# A minibinder against a CpXC domain

An arginine on one of the target's strands offered a binder two things to work with: a charged tip and a long, partly greasy stem. The target was a CpXC domain-containing protein from the Terrabacteria group, and the binder was a 93-residue miniprotein. All the structures were computed, and every verdict rests on a predicted interface score, not a measured affinity.

Target sequence: MGKLRLWVMCKSCGREFDTRMRLDRKSFERGTLAANYHLCPHCGQRLTYRKADYLIQEEQPKSTITPPE

Starting binder: SKEEKERIFKEFLEKTIKKLRKAGIKVVKYKIEIERLEGDAYSMMVLIIIVVEKLSPKKMKKLLKIARKALKELDKKLKNDKNIGIQIIVFEN

The predicted pose of the binder on its target:
């Protein structure tokens, strides 16, 4: 039951950014995005995005396969 | 002030819920999460979650119109504060 990190490609400058919104997968998949605004940290434009515009990054458990000392 | 903005967001949510209910949409529950981000490109991130009874496609379109209009009006009240991110998500119960 991990959270998704929601990224978008800025409609103004074309750069990807992390919207800083976090949703569990169930909420994102089931929910209807009614409205939003996200600020692009690269160009400063605050724009709206569709659900299909999000680039989804799964939050994964950090591996410690090289046990630290 | 940050406190004033939080009050504005909470009032916005209550007004939006009221409009949804007047439109015949049964709102089961809702919540708002506000995160203040010091020293970040976003000063506040606002997540609104609204749970409604199952809607016909026509009523869902009506909900979307109400939410989008409400967000546009909120944006005017905030004087286009670029440091606010907001997302409204709807679930059908």
């Amino acid at each position: 039951m991990g959270k998704l990190r929601l990224w978008v490609m800025c409609k103004s400058c074309g750069r990807e950014f992390d919207t800083r919104m976090r949703l569990d997968r169930k909420s994102f998949e089931r929910g209807t995005l009614a409205a939003n605004y996200h600020l692009c940290p690269h160009c400063g434009q605050r724009l709206t995005y569709r659900k299909a515009d999000y680039l989804i990054q799964e939050e994964q458990p950090k591996s410690t396969i090289t046990p630290p000392e | 002030s940050k406190e004033e903005k939080e009050r504005i967001f909470k009032e916005f949510l209550e007004k939006t819920i009221k409009k949804l209910r007047k439109a015949g949409i049964k709102v089961v529950k809702y919540k708002i999460e506000i995160e203040r981000l010091e020293g970040d490109a976003y000063s506040m991130m606002v997540l609104i979650i609204i749970v409604v009874e199952k809607l016909s496609p026509k009523k869902m379109k009506k909900l979307l119109k109400i939410a989008r209009k409400a967000l546009k009006e909120l944006d005017k009240k905030l004087k286009n504060d670029k440091n606010i991110g907001i997302q409204i998500i709807v679930f059908e119960n």

That arginine was target R20, and it began in a salt bridge with binder D40. The binder's third strand paired backbone to backbone with the target between T32 and Y37, while its second helix lay over A34, Y37 and R46. Each trial changed the binder and was compared with the incumbent, the best design so far.

## The paired strand and nearby loops

Trial 1, L64→E/I89→V, ranked lower than the start. Binder L64 had rested against target A34, which glutamate only grazed. The shorter valine traded target L23 and G31 for M21, and the binder settled in a different position. Either loss of nonpolar contact could have mattered.

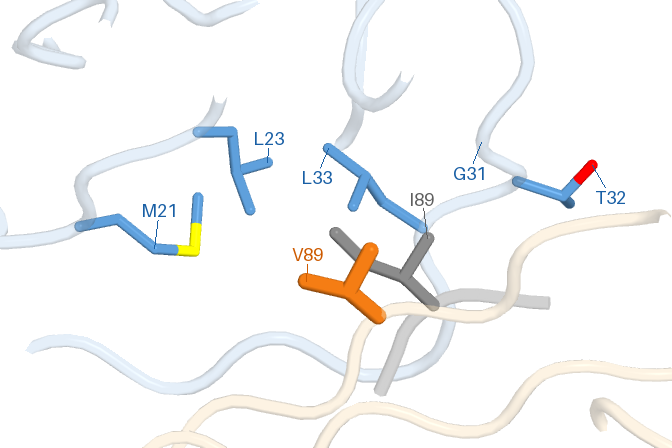
I89→V near target M21, L23 and G31, with the old side chain gray, the new one orange and target residues blue. Throughout, dashed lines are the polar contacts of just the one model drawn; some don't hold up in repeat predictions, and the text doesn't count them.

In trial 2, N83→G, predicted affinity decreased. Both versions of this loop residue merely brushed target L39. Farther away, binder Q87 lost its contact with target L33 and its hydrogen bond to Y54, so the cost may have been indirect.

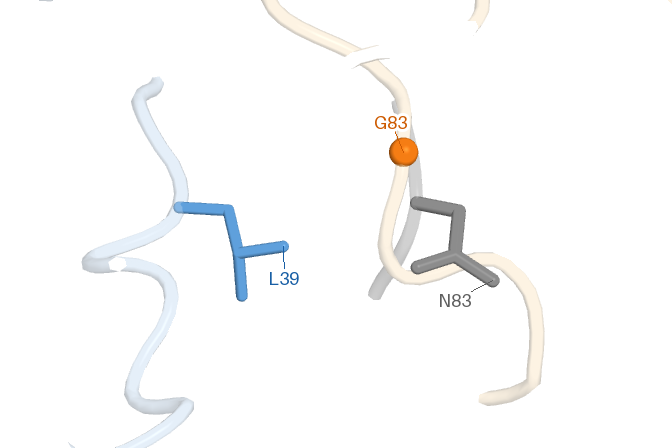
N83→G beside target L39.

Trial 3, A41→S/I88→V, left the ranking about level. Serine gave up alanine's contact with target P41, while valine kept the backbone hydrogen bonds to A34 and A35 and lay against both. The D40 salt bridge also disappeared, with no evident net cost.

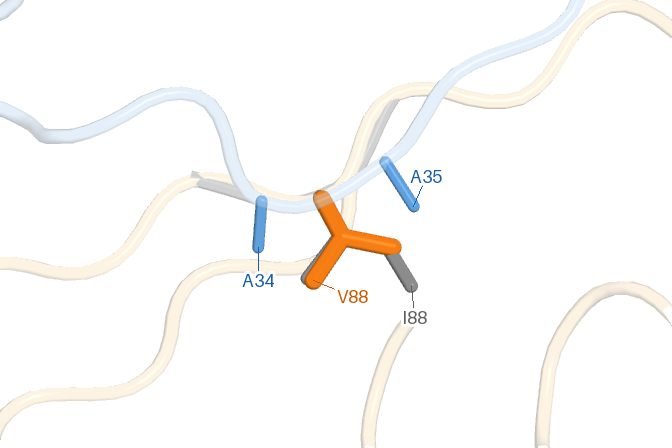
I88→V against target A34 and A35.

## Around target R20

With D40→S/M45→Q, trial 4 was predicted to bind worse. Serine could not replace the salt bridge to target R20, and glutamine kept methionine's contact with M21 but not with R20. Loosening two holds on the arginine at once may have been too much.

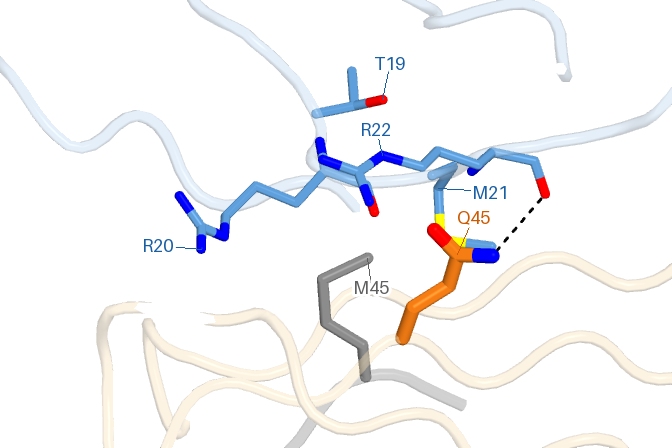
M45→Q near target R20 and M21.

Trial 5, D40→E/A67→W, was inferior by the score. The complex could not be modelled reliably, leaving no new contacts to read. Glutamate preserved the charge, whereas tryptophan put a large ring on the helix close to target A34 and A35. Crowding was plausible but unproven.

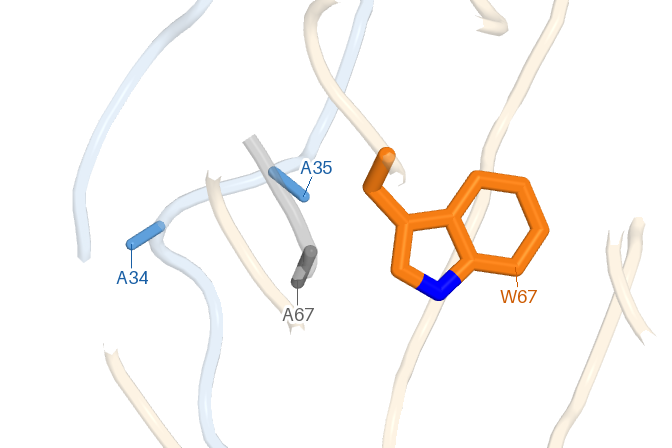
A67→W by target A34 and A35.

L37→M made no appreciable difference in trial 6. Methionine lay against target R20, which leucine had scarcely reached, but the D40 salt bridge and binder I86's packing against target Y37 were lost. Gains and losses perhaps cancelled.

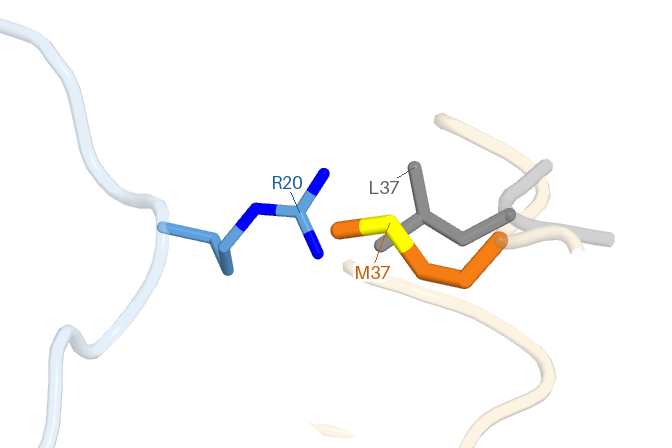
L37→M beside target R20.

## Along the third strand

Trial 7, E73→K/Q87→I, ranked higher and became the incumbent. Helix position 73 made no lasting contact with the target in either form. On the strand, Q87 had touched target M21, L33 and N36 and hydrogen-bonded to Y54; isoleucine instead nestled against M21, H38 and Y54.

A branched, nonpolar side chain suits both a strand and a patch of methionine and aromatic rings. That made I87 the likelier contributor, though the charge reversal at 73 was never tested separately.

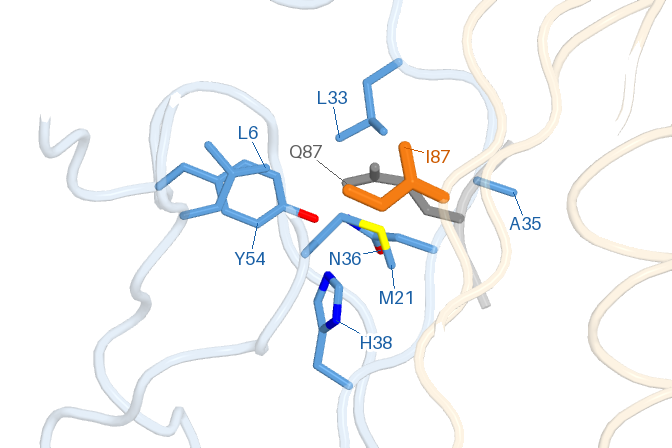
Q87→I among target M21, L33, N36, H38 and Y54.

Predicted affinity fell sharply in trial 8, K72→V/F91→P, and no dependable binding arrangement emerged. Binder K72 had been out of steady contact, but F91 had covered target S27, R30 and G31. Proline removed that ring and a backbone NH at the strand's end, making it the stronger suspect.

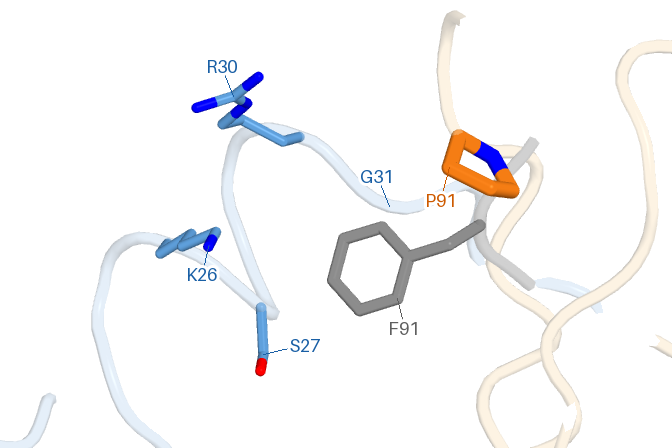
F91→P laid onto the earlier design's pose, near target S27, R30 and G31.

Trial 9 returned to N83→G, and this time the design was predicted to bind better, so glycine was kept. Asparagine had been resting on target L39, which glycine hardly touched. Binder Y42, however, regained its contacts with R20 and L39, including a hydrogen bond to the L39 backbone.

Why the opposite verdict from trial 2? Perhaps a more flexible loop helped only once there was no Q87 hydrogen bond to disturb. The same change had met a different background.

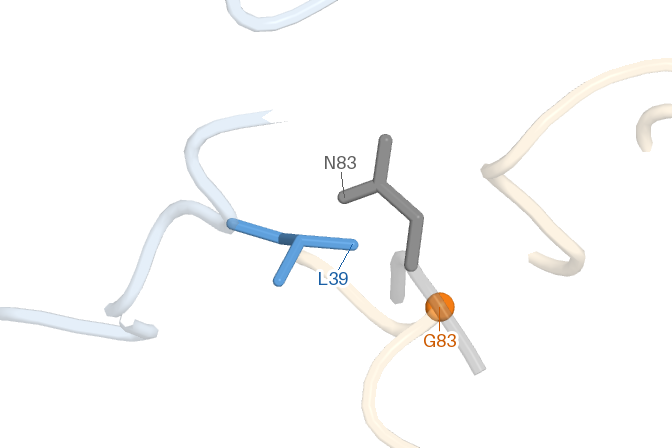
N83→G next to target L39.

G85→W ranked far lower in trial 10. Glycine had sat lightly by target M21 and Y37, whereas tryptophan pressed against T19, R20, M21 and H38. Binder Y42 lost its hold on R20 and L39, suggesting that the ring made its new contacts at the expense of more useful ones.

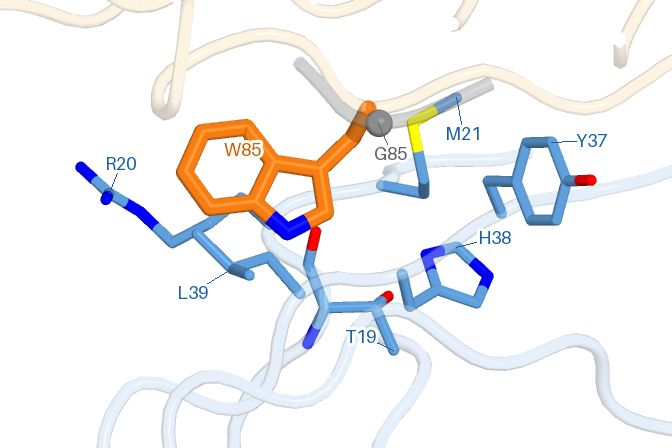
G85→W among target T19, R20, M21 and H38.

Trial 11, M45→N/I88→F, scored much like the incumbent. Asparagine exchanged packing against target R20 for hydrogen bonds to the T19 and R20 backbone, and phenylalanine preserved the pairing with A34 and A35. New salt bridges formed elsewhere, but binder Y42 and L71 lost contacts, possibly offsetting them.

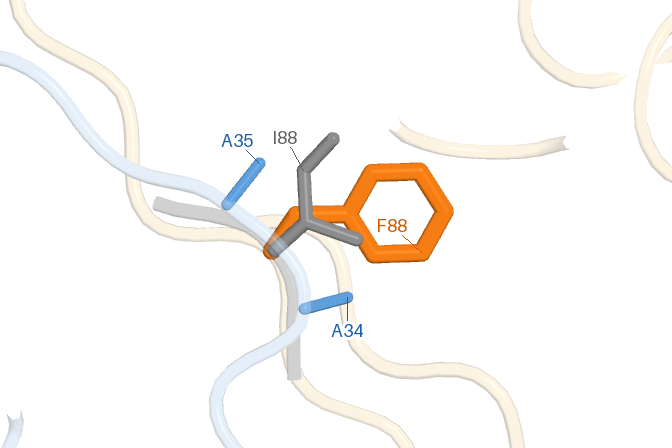
I88→F over target A34 and A35.

A67→L/V90→M was markedly inferior by the score in trial 12, with no trustworthy placement of the binder. Binder V90 had paired with the target T32 backbone, and methionine favors strands less. Position 67 had also been enlarged again beside A34 and A35, as in trial 5, hinting at limited room.

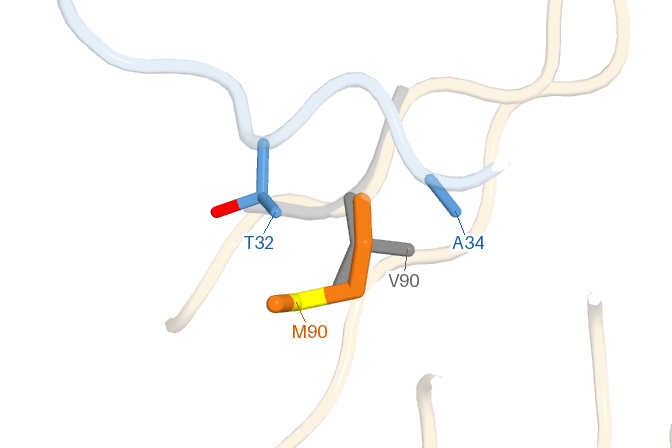
V90→M near target T32 and A34.

Trial 13, R68→K/I88→T, was predicted to bind much worse, and its complex was too uncertain to interpret. Binder R68 had hydrogen-bonded to the target A34 backbone, a bond the shorter lysine might not reproduce. Threonine brought a hydroxyl to a position over two alanines, where three nonpolar side chains had been accommodated. Either could have been responsible.

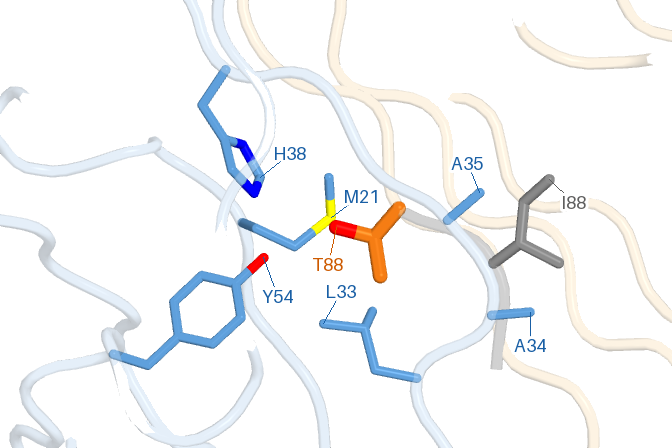
I88→T laid onto the earlier design's pose, near target A34 and A35.

## The flanking arginines and the strand between

Predicted affinity increased in trial 14, G39→D/L78→K, and both changes were carried forward. Binder G39 had offered the target no consistent contact; aspartate formed a salt bridge with R20. Lysine, like the leucine before it, only skimmed target R46, while binder R68 gained contact with A35. The new charge pair was the most direct explanation, although it was not isolated.

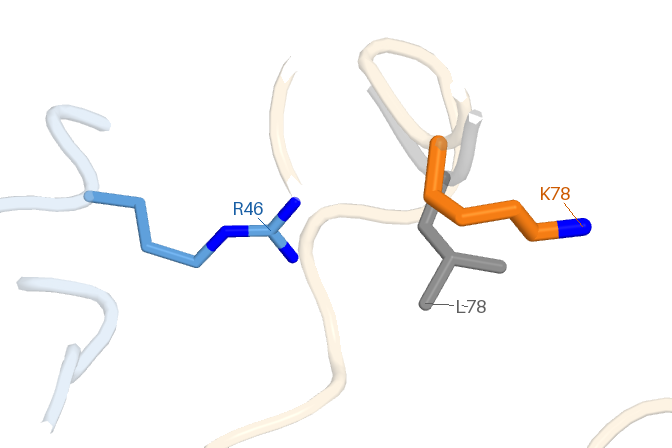
L78→K near target R46.

Trial 15, D81→N/I86→T, ranked below this incumbent. Binder residue 81 still touched target R46 but lost its backbone hydrogen bond. Threonine abandoned I86's pairing and packing with Y37 for hydrogen bonds to T19 and H38. The binder moved, breaking the D39 salt bridge as D40 took over. The new polar contacts apparently did not repay the lost strand pairing.

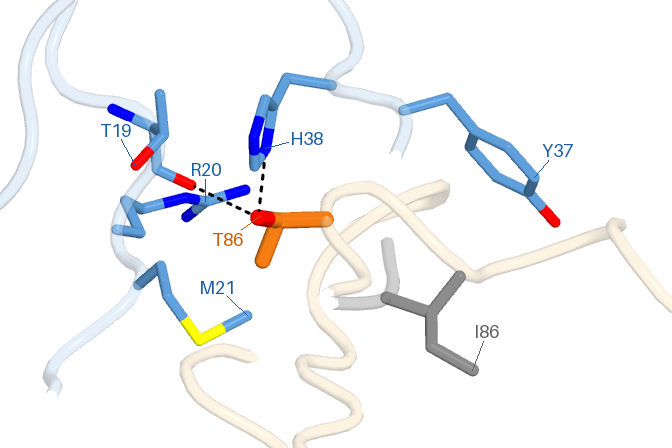
I86→T with the old binder laid onto the new pose, near target T19, M21, Y37 and H38.

With Y42→N/I89→S in trial 16, predicted affinity dropped steeply and the binder found no convincing position. Binder Y42 had spanned target R20, L39 and P41, and I89 had covered G31 and L33. Smaller polar replacements presumably stripped packing from both ends of the site.

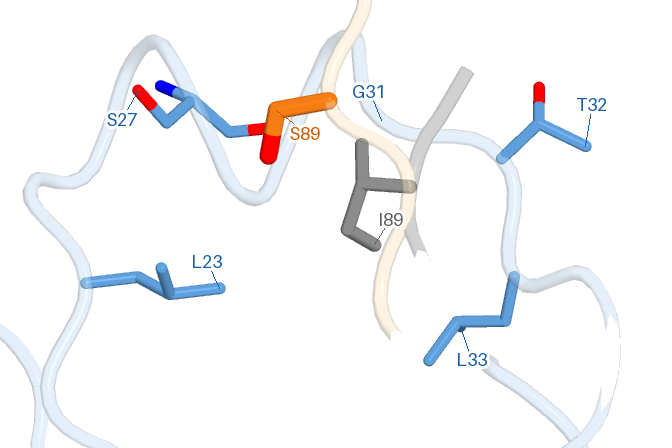
I89→S near target G31 and L33.

## Beside target Y37 and R46

Trial 17, L63→A/D75→S, ranked about the same. Alanine lost a marginal touch on target A34. Serine stayed against Y37 but gave up the salt bridge to R46, and binder Y42 shed contacts too. New contacts from binder L47 and K82 may have compensated, though the contacts did not clearly explain the tie.

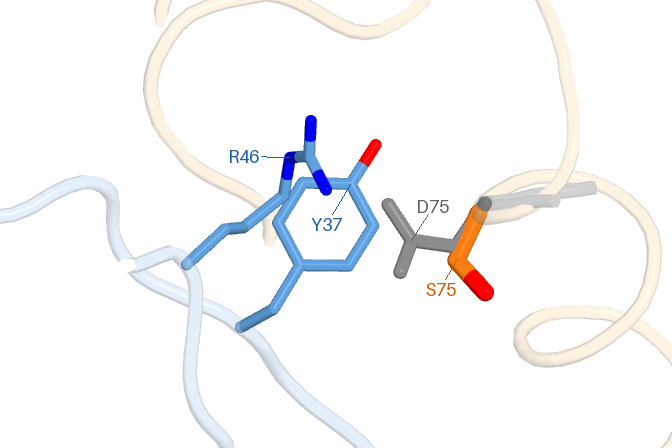
D75→S beside target Y37 and R46.

D75→E left predicted affinity essentially unchanged in trial 18. The longer acid kept both the contact with target Y37 and the salt bridge to R46. Together with the serine result, this suggested a forgiving position.

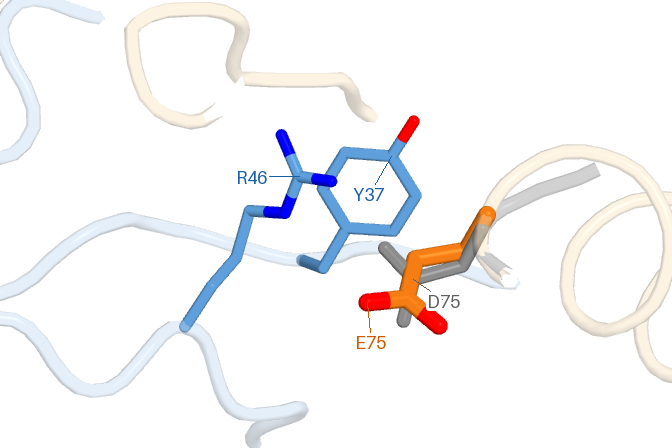
D75→E beside target Y37 and R46.

Trial 19, I86→E/I88→V, was far inferior by the score and yielded no credible complex. Valine at 88 had been tolerated in trial 3, so suspicion fell on glutamate, which put a charge where binder I86 had paired with and lain against target Y37.

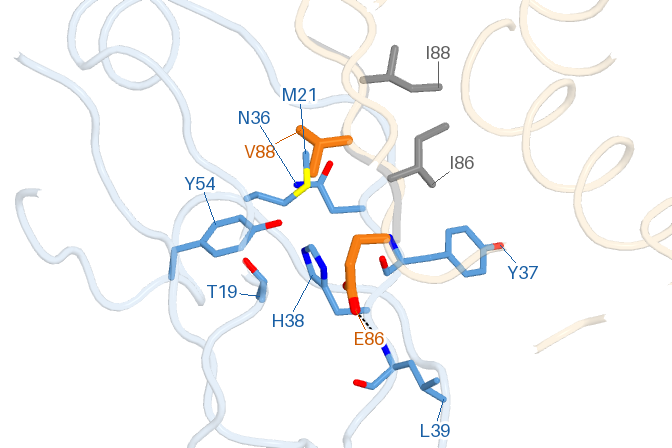
I86→E/I88→V near target N36, Y37 and H38.

## What this target wants

The best design came from trial 14. It carried G39→D, E73→K, L78→K, N83→G and Q87→I, and ranked far above the start, with a confidently predicted interface.

Final binder: SKEEKERIFKEFLEKTIKKLRKAGIKVVKYKIEIERLEDDAYSMMVLIIIVVEKLSPKKMKKLLKIARKALKKLDKKKKNDKGIGIIIIVFEN

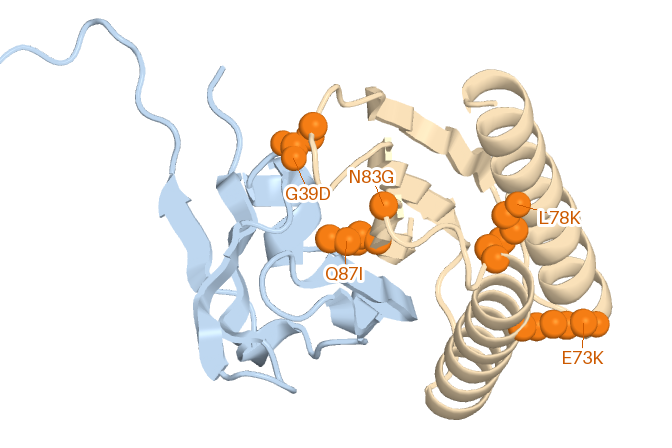
The final complex, with the target pale blue, the binder pale orange and side chains that differ from the start as orange spheres.

The predictions favor a binder strand whose positions 86, 88 and 90 pair with the target backbone from T32 to Y37. They favor nonpolar side chains along it: I86 against target Y37, I87 against M21, H38 and Y54, I89 against G31 and L33, and F91 against S27, R30 and G31. Position 88 appears flexible in size, provided it stays nonpolar.

Around that strand, the favored design offers target R20 an acid at binder position 39, with packing from Y42 and M45. On the helix, binder L64, R68 and L71 cover the stretch from A34 to Y37, while the salt bridge from 75 to target R46 appears optional. Glycine at 83 helped only in the later background.

The predictions argue against bulk at binder position 85 and, less directly, at 67. They also caution against polar replacements at 42, 86, 88 and 89, and proline at 91, though each of those was tested only alongside another change.